Biochemist: Which surface of the target, a helix-turn-helix domain protein from Eubacteriales, does this nanobody cover?

Target: MSQSALTFGNFINKKRKIKGITQKNVADALGVTTVYVCDIEKNRRYPPTKGDMLSKLAKILTLNEDEKNILYDLAGSDKGCAPPDLTEYIMSSDIIRTALRTAKKKATTDDWQQFIDNLHKK

Starting binder: QVQLVESGGGLVQAGGSLRLSCAASGYTDGILLMGWFRQAPGKEREGVAAMFRYNDYALYADSVKGRFTISRDKGKNTVYLQMDSLKPEDTATYYCAAKVYSRSRGWTDQWGQGTQVTVSS

Here is the predicted structure of the unmutated complex.
Amino acid sequence: MSQSALTFGNFINKKRKIKGITQKNVADALGVTTVYVCDIEKNRRYPPTKGDMLSKLAKILTLNEDEKNILYDLAGSDKGCAPPDLTEYIMSSDIIRTALRTAKKKATTDDWQQFIDNLHKK
Amino acid sequence: QVQLVESGGGLVQAGGSLRLSCAASGYTDGILLMGWFRQAPGKEREGVAAMFRYNDYALYADSVKGRFTISRDKGKNTVYLQMDSLKPEDTATYYCAAKVYSRSRGWTDQWGQGTQVTVSS
């Protein structure tokens, strides 16, 4: 039997408990039922990937930037799609999609690392 | 396909330390995160610690926080679990696991075969 403690639900449960708030507190902040939050945390329901629910969740859980990236990565991986924040970024501009399609055909890992390093110099 | 191989388990006295290693091989570019789980006889498997491949962010179970440390090598394909201040209740089979993407299968969990840790009182 596959067990994954590194799911979106487990991450949310951990961060909520560290923050010291209840499932009801999270549910109220999101405008959903406590049962919905419970089902998410128990991996009975796929992560929300549409609208602003993930950003609201990050806010109530007071996630830092690394933790937000993790939230989005887990939402995507558990649902079988791309991270929702990257999806919005990709759709925001033609040049982004052109760059990614070009990189898909031609870029090596070293190319991507150099790109990252160059951006960090800004 | 990703293969995970654990090592470092053994018998240790309460209060002692052990260091577990998990080496990933094969198509490792698809690994999102690697971590450690444990299962004691008659209990459900539980997550112990995890680390995302692209940064230093680590997660710990409440029961091990402050005593266990997850880390990785420079190549990011080997993770370690430093287990300090060991207690008899830490006795379990410890499994390495990875959340992995592949084009043919999508997202899957890969598991090692496990290594036994026994903490005597």
């Amino acid at each position: 039997m596959s067990q994954s403690a590194l799911t979106f639900g487990n991450f949310i449960n951990k961060k909520r408990k560290i923050k010291g708030i209840t499932q009801k507190n999270v549910a109220d902040a999101l405008g959903v039922t406590t049962v919905y939050v419970c089902d998410i945390e128990k991996n009975r329901r796929y992560p929300p990937t549409k609208g602003d629910m993930l950003s609201k969740l990050a806010k109530i859980l007071t996630l830092n930037e690394d933790e937000k990236n993790i939230l989005y990565d887990l939402a995507g991986s558990d649902k079988g799609c791309a991270p929702p924040d990257l999806t919005e970024y990709i759709m925001s501009s033609d040049i982004i999609r052109t760059a990614l399609r070009t990189a898909k055909k031609k870029a090596t890992t070293d190319d991507w690392q150099q790109f990252i390093d160059n951006l960090h110099k800004k | 396909q990703v293969q995970l191989v654990e090592s470092g388990g053994g018998l240790v006295q309460a209060g002692g330390s052990l260091r577990l290693s998990c080496a990933a091989s094969g198509y490792t570019d698809g690994i999102l995160l690697m971590g450690w789980f444990r299962q004691a006889p008659g209990k459900e498997r539980e997550g112990v610690a995890a680390m995302f491949r692209y940064n230093d962010y680590a997660l710990y179970a409440d029961s091990v926080k402050g005593r266990f440390t997850i880390s990785r090598d420079k190549g990011k394909n080997t993770v370690y679990l430093q287990m300090d201040s060991l207690k008899p209740e830490d006795t379990a089979t410890y499994y390495c696991a990875a959340k992995v993407y592949s084009r043919s299968r999508g997202w899957t969990d890969q598991w090692g075969q496990g290594t036994q840790v026994t903490v005597s009182s």

Structural biologist: It covers the target's N-terminal loop around Leu6 and the helical stretches from Phe11 to Lys15 and Asp66 to Asp78. Numbering is sequential along each chain, with no antibody scheme. All structures and binding effects here are computed predictions, not laboratory measurements.

Biochemist: Tell me what changing the binder's lysine 99 to methionine does to affinity.

Structural biologist: Lowers it sharply, in the prediction. In CDR3, Lys99 lies against the target's Leu6 and Leu74 and forms a salt bridge with Asp78. The mutant cannot be placed reliably, perhaps because methionine lacks that charge.

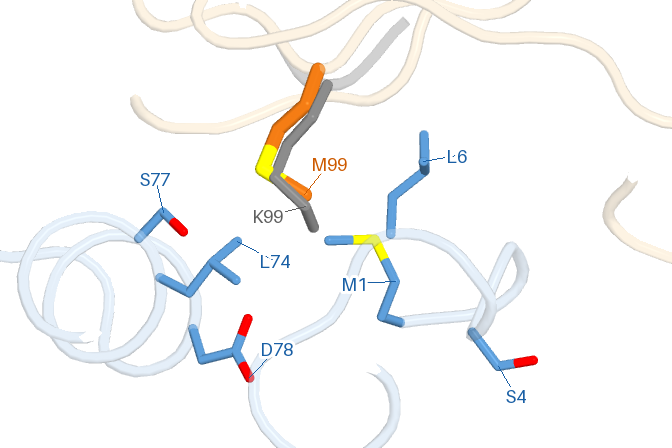
Lysine 99 to methionine, with the old side chain gray, the new one orange, and target residues including Leu6, Leu74 and Asp78 blue. The close-ups each come from a single predicted structure, whose polar contacts are dashed; the text goes by what most predictions agree on, which may be fewer bonds.

Biochemist: True or false: leucine 33 to serine plus tyrosine 57 to arginine strengthens binding.

Structural biologist: False; predicted binding gets much weaker. Leu33 in CDR1 touches the target's Leu6, while Tyr57 in CDR2 hydrogen-bonds to its Lys15 and Glu67 and rests on Ile70. No dependable complex emerges, and either change could be responsible.

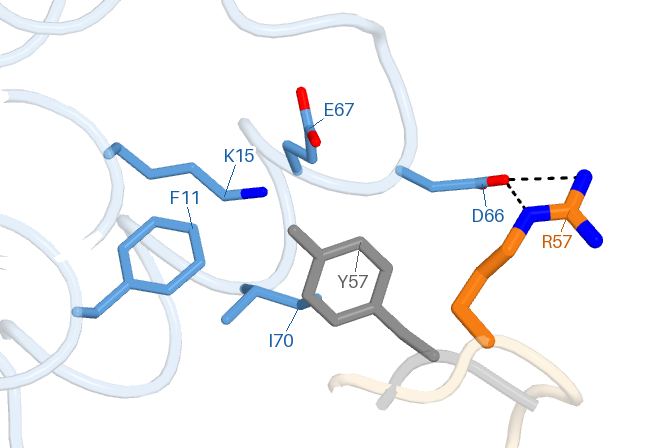
Tyrosine 57 to arginine, beside target Lys15, Glu67 and Ile70.

Biochemist: If we change lysine 99 to tryptophan, does the binder hold on any differently?

Structural biologist: Yes, it is predicted to lose much of its hold, with no trustworthy placement. Methionine and tryptophan both offer nonpolar surface, so I infer that the missing charge opposite the target's Asp78 matters.

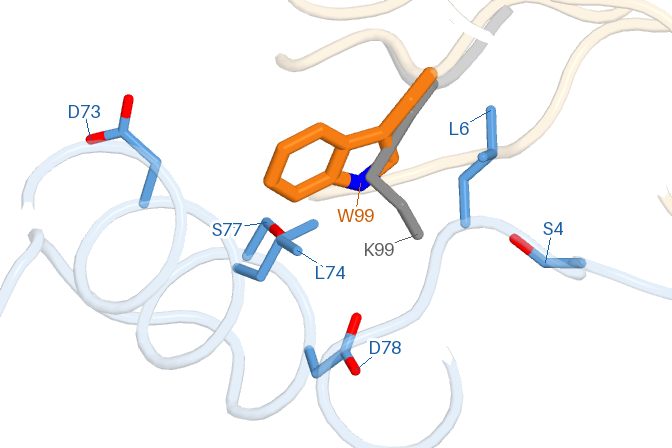
Lysine 99 to tryptophan, laid onto the earlier design's pose near target Leu74, Ser77 and Asp78.

Biochemist: Can you tell me whether phenylalanine 52 to leucine improves or worsens binding?

Structural biologist: Worsens it, as modelled. Phe52 in CDR2 spans the target's Ile70 and Leu74, whereas leucine reaches only Ile70, suggesting that this hydrophobic patch needs the ring's breadth. The binder's Tyr57 also loses its hydrogen bond to target Lys15.

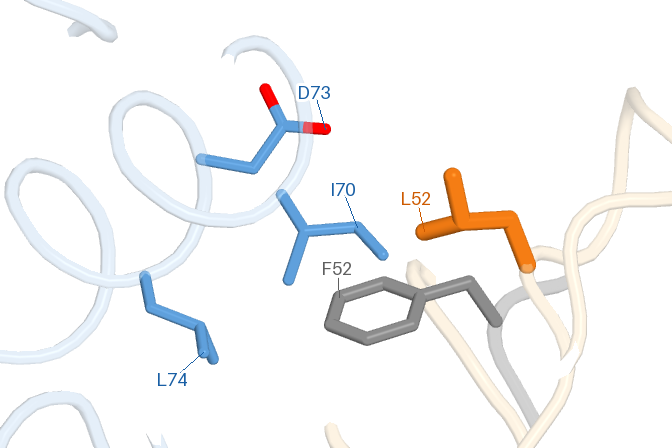
Phenylalanine 52 to leucine, with target Ile70, Asp73 and Leu74.

Biochemist: Can leucine 32 to phenylalanine with tyrosine 57 to leucine be regarded as beneficial?

Structural biologist: No, the pair is predicted to be very detrimental. Leu32 in CDR1 normally leans on the target's Asp73, and leucine at 57 cannot make tyrosine's hydrogen bonds. The mutant's position is too uncertain to reveal new contacts.

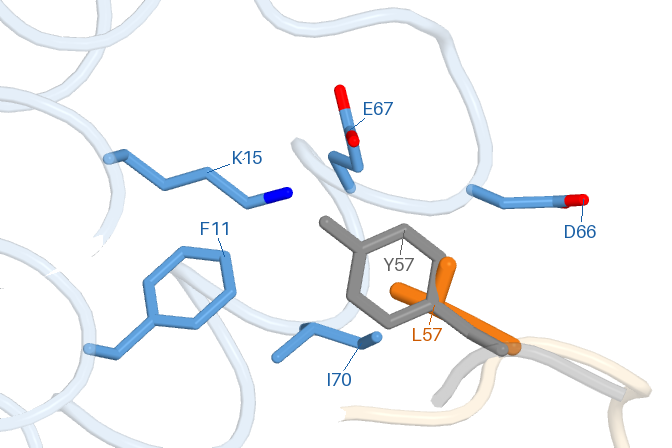
Tyrosine 57 to leucine, near target Lys15, Glu67 and Ile70.

Biochemist: Tell me what methionine 34 to valine plus alanine 58 to threonine does to affinity.

Structural biologist: Raises predicted affinity, so both enter the running best, until now the starting design. Neither position 34 in CDR1 nor 58 in CDR2 touches the target consistently, before or after, so contacts don't explain the gain.

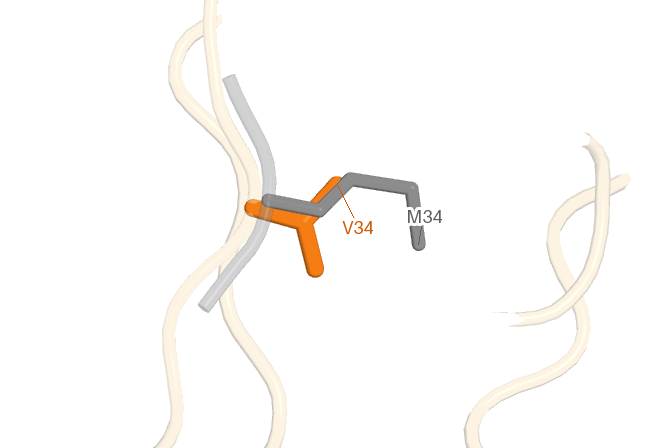
Methionine 34 to valine, with no target residue close enough to draw.

Biochemist: True or false: alanine 50 to leucine with phenylalanine 52 to leucine strengthens binding.

Structural biologist: False; computed binding gets weaker. In CDR2, position 50 gives up a glancing contact with the target's Leu6, and Leu52 again misses its Leu74. The binder's Tyr57 loses its bond to target Lys15, and a new hydrogen bond from binder Asp109 to target Ser4 apparently cannot compensate.

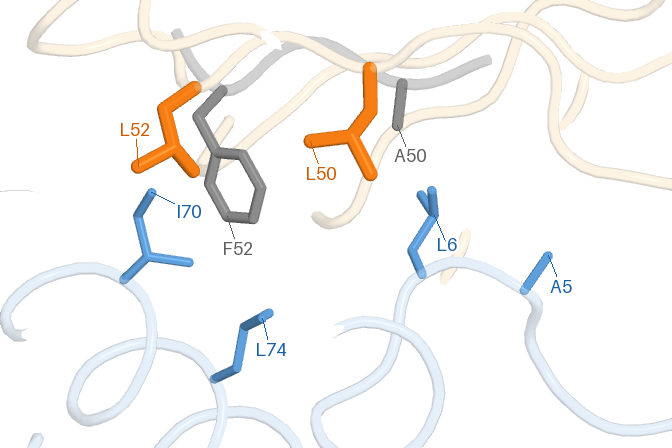
Phenylalanine 52 to leucine and alanine 50 to leucine, with target Leu6, Ile70 and Leu74.

Biochemist: If we change aspartate 109 to tyrosine, does the binder hold on any differently?

Structural biologist: Yes, it is expected to hold on better, and this becomes the running best. Asp109 in CDR3 has no stable contact, but tyrosine hydrogen-bonds to the backbone of the target's Leu6, probably thanks to its longer reach. The binder's Phe52 and Leu59 now also meet that leucine, and its Lys99 gains a hydrogen bond to target Ser77.

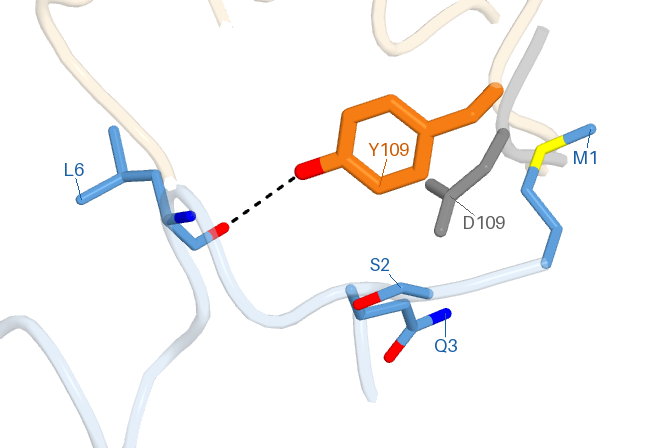
Aspartate 109 to tyrosine, near target Ser2, Gln3 and Leu6.

Biochemist: Does phenylalanine 52 to leucine with tyrosine 57 to asparagine improve or worsen binding?

Structural biologist: Worsens it greatly in the prediction, leaving no reliable arrangement. Both rings that cover the target's Ile70 are gone, and asparagine may be too short to bridge its Lys15 and Glu67.

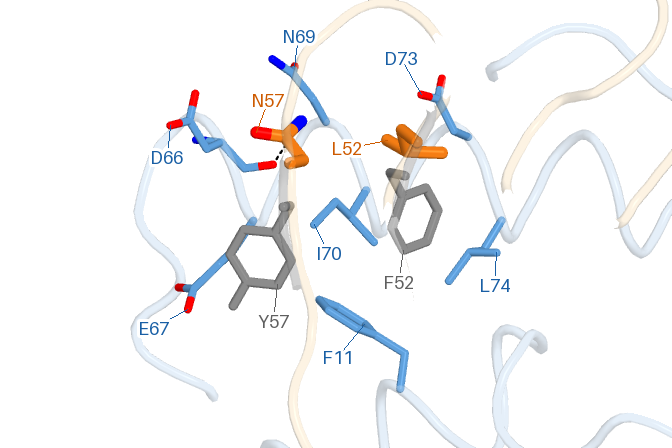
Tyrosine 57 to asparagine and phenylalanine 52 to leucine, with target Glu67, Ile70 and Leu74.

Biochemist: Can asparagine 55 to methionine with tryptophan 107 to tyrosine be regarded as beneficial?

Structural biologist: No, it is modelled as strongly detrimental. Asn55 in CDR2 only grazes the target's Asp66 and Ile70, while methionine settles against Asn69 and Ile70. Either ring at 107 in CDR3 meets target Ser77. The cost may lie elsewhere: binder Tyr54 leaves target Asn69, and binder Leu59 leaves target Phe11 and Lys14.

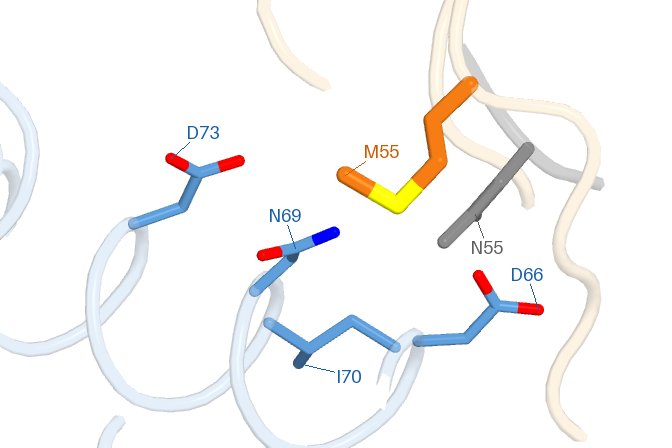
Asparagine 55 to methionine, beside target Asp66, Asn69 and Ile70.

Biochemist: Tell me what leucine 32 to valine does to affinity.

Structural biologist: Lowers predicted affinity a great deal. Valine seems too short to keep leucine's contact with the target's Asp73. The binder's Ala50 gains contact with target Leu6, but its Phe52 and Leu59 lose theirs, and Leu59 also parts from target Lys14.

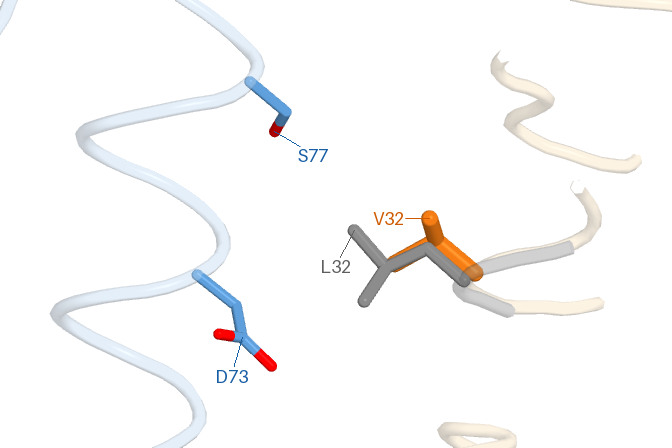
Leucine 32 to valine, with target Asp73 and Ser77.

Biochemist: True or false: tyrosine 54 to phenylalanine plus leucine 59 to phenylalanine strengthens binding.

Structural biologist: False; predicted binding is essentially unchanged, so neither CDR2 change is kept. Without its hydroxyl, position 54 trades a hydrogen bond to the target's Asp73 for contact with Ile70. Phe59 meets the same target residues as leucine: Leu6, Phe11 and Lys14.

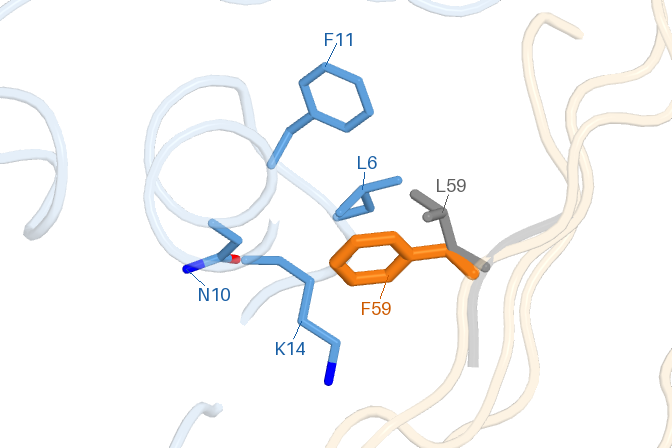
Leucine 59 to phenylalanine, near target Leu6, Phe11 and Lys14.

Biochemist: If we change leucine 33 to tryptophan and tyrosine 54 to methionine, does the binder hold on any differently?

Structural biologist: Yes, its predicted hold improves, and both join the running best. Trp33 keeps the contact with the target's Leu6, adds Ala5, and hydrogen-bonds to the Leu6 backbone, while the binder's Tyr109 loses its bond there. Flexible Met54 gives up the hydrogen bond to target Asp73 but lies along Asn69, Ile70 and Asp73. Broader packing may explain the gain, though neither change can be credited alone.

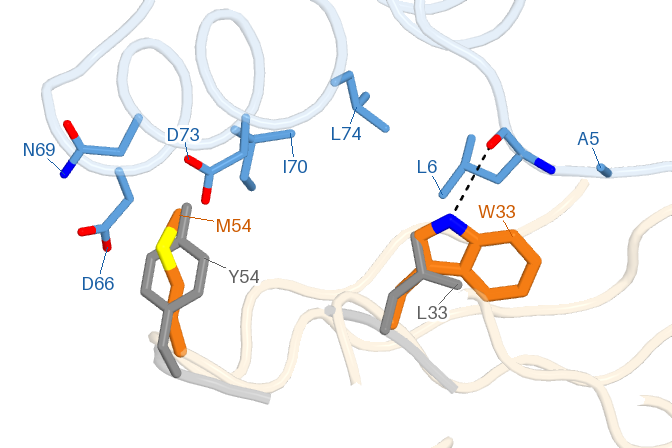
Tyrosine 54 to methionine and leucine 33 to tryptophan, with target Ala5, Leu6, Asn69, Ile70 and Asp73.

Biochemist: Can you tell me whether phenylalanine 52 to tyrosine with tyrosine 109 to aspartate improves or worsens binding?

Structural biologist: Worsens it severely, as computed. Tyr52 retains the target's Leu6, Ile70 and Leu74, though its hydroxyl may suit them poorly. Asp109 only brushes target Ala5, where tyrosine rests against it. Binder Lys99 also loses target Ser77, and binder Leu59 loses target Lys14. Each change's share is unclear.

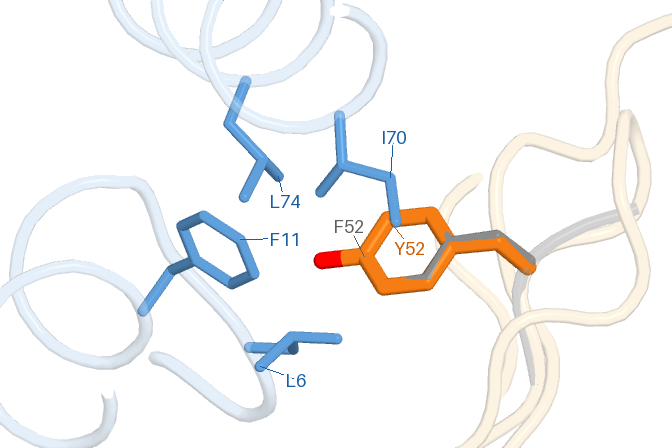
Phenylalanine 52 to tyrosine, among target Leu6, Phe11, Ile70 and Leu74.

Biochemist: Can arginine 103 to glutamine with tryptophan 107 to serine be regarded as beneficial?

Structural biologist: No, this CDR3 pair is predicted to be detrimental. Glutamine removes a positive charge near the target's Lys104, Ser107 hydrogen-bonds to target Ser77, and binder Tyr109 picks up target Ser4. Those sound helpful, so losing tryptophan's broad face against Ser77 may outweigh them.

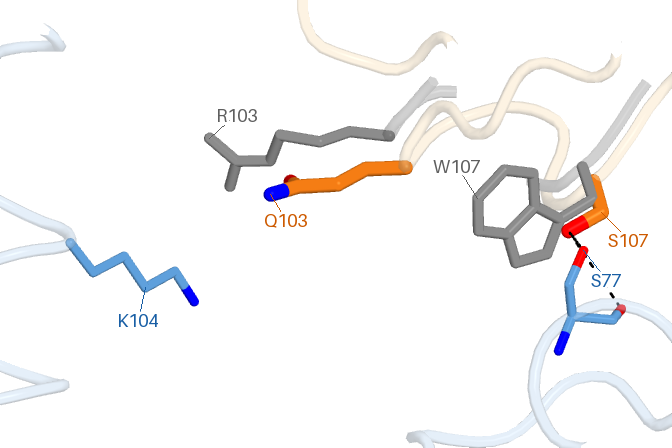
Tryptophan 107 to serine and arginine 103 to glutamine, with target Ser77 and Lys104.

Biochemist: Which design comes out best overall?

Structural biologist: The one carrying Trp33, Val34, Met54, Thr58 and Tyr109. It is predicted to bind far better than the start, with a confidently modelled interface.

Final binder: QVQLVESGGGLVQAGGSLRLSCAASGYTDGILWVGWFRQAPGKEREGVAAMFRMNDYTLYADSVKGRFTISRDKGKNTVYLQMDSLKPEDTATYYCAAKVYSRSRGWTYQWGQGTQVTVSS

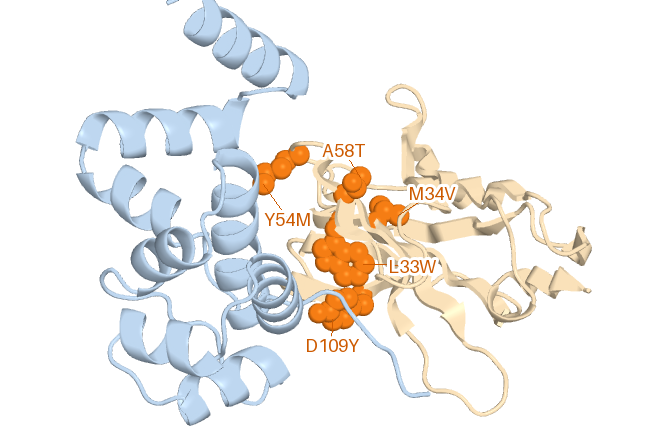
The whole final complex, with the target pale blue, the binder pale orange, and side chains that differ from the start as orange spheres.

Biochemist: So what does this target want from a binder?

Structural biologist: The predictions favor nonpolar cover over its Leu6, Ile70 and Leu74, flanked by polar anchors. On the binder, single changes support positive Lys99 opposite target Asp78, aromatic Phe52 on the hydrophobic patch, Leu32 reaching target Asp73, and Tyr109 beside the target's N-terminal loop.

Paired changes suggest, less firmly, bulky Trp33 and Trp107, hydrogen-bonding Tyr57, and nonpolar side chains at 54 and 59. Val34 and Thr58 help as a pair, for unexplained reasons. The framework's Tyr60 and Asp62 engage target Lys14 but are never varied. The predictions argue against removing the charge at 99, shrinking 32 or 52, and probably replacing the rings at 57 or 107.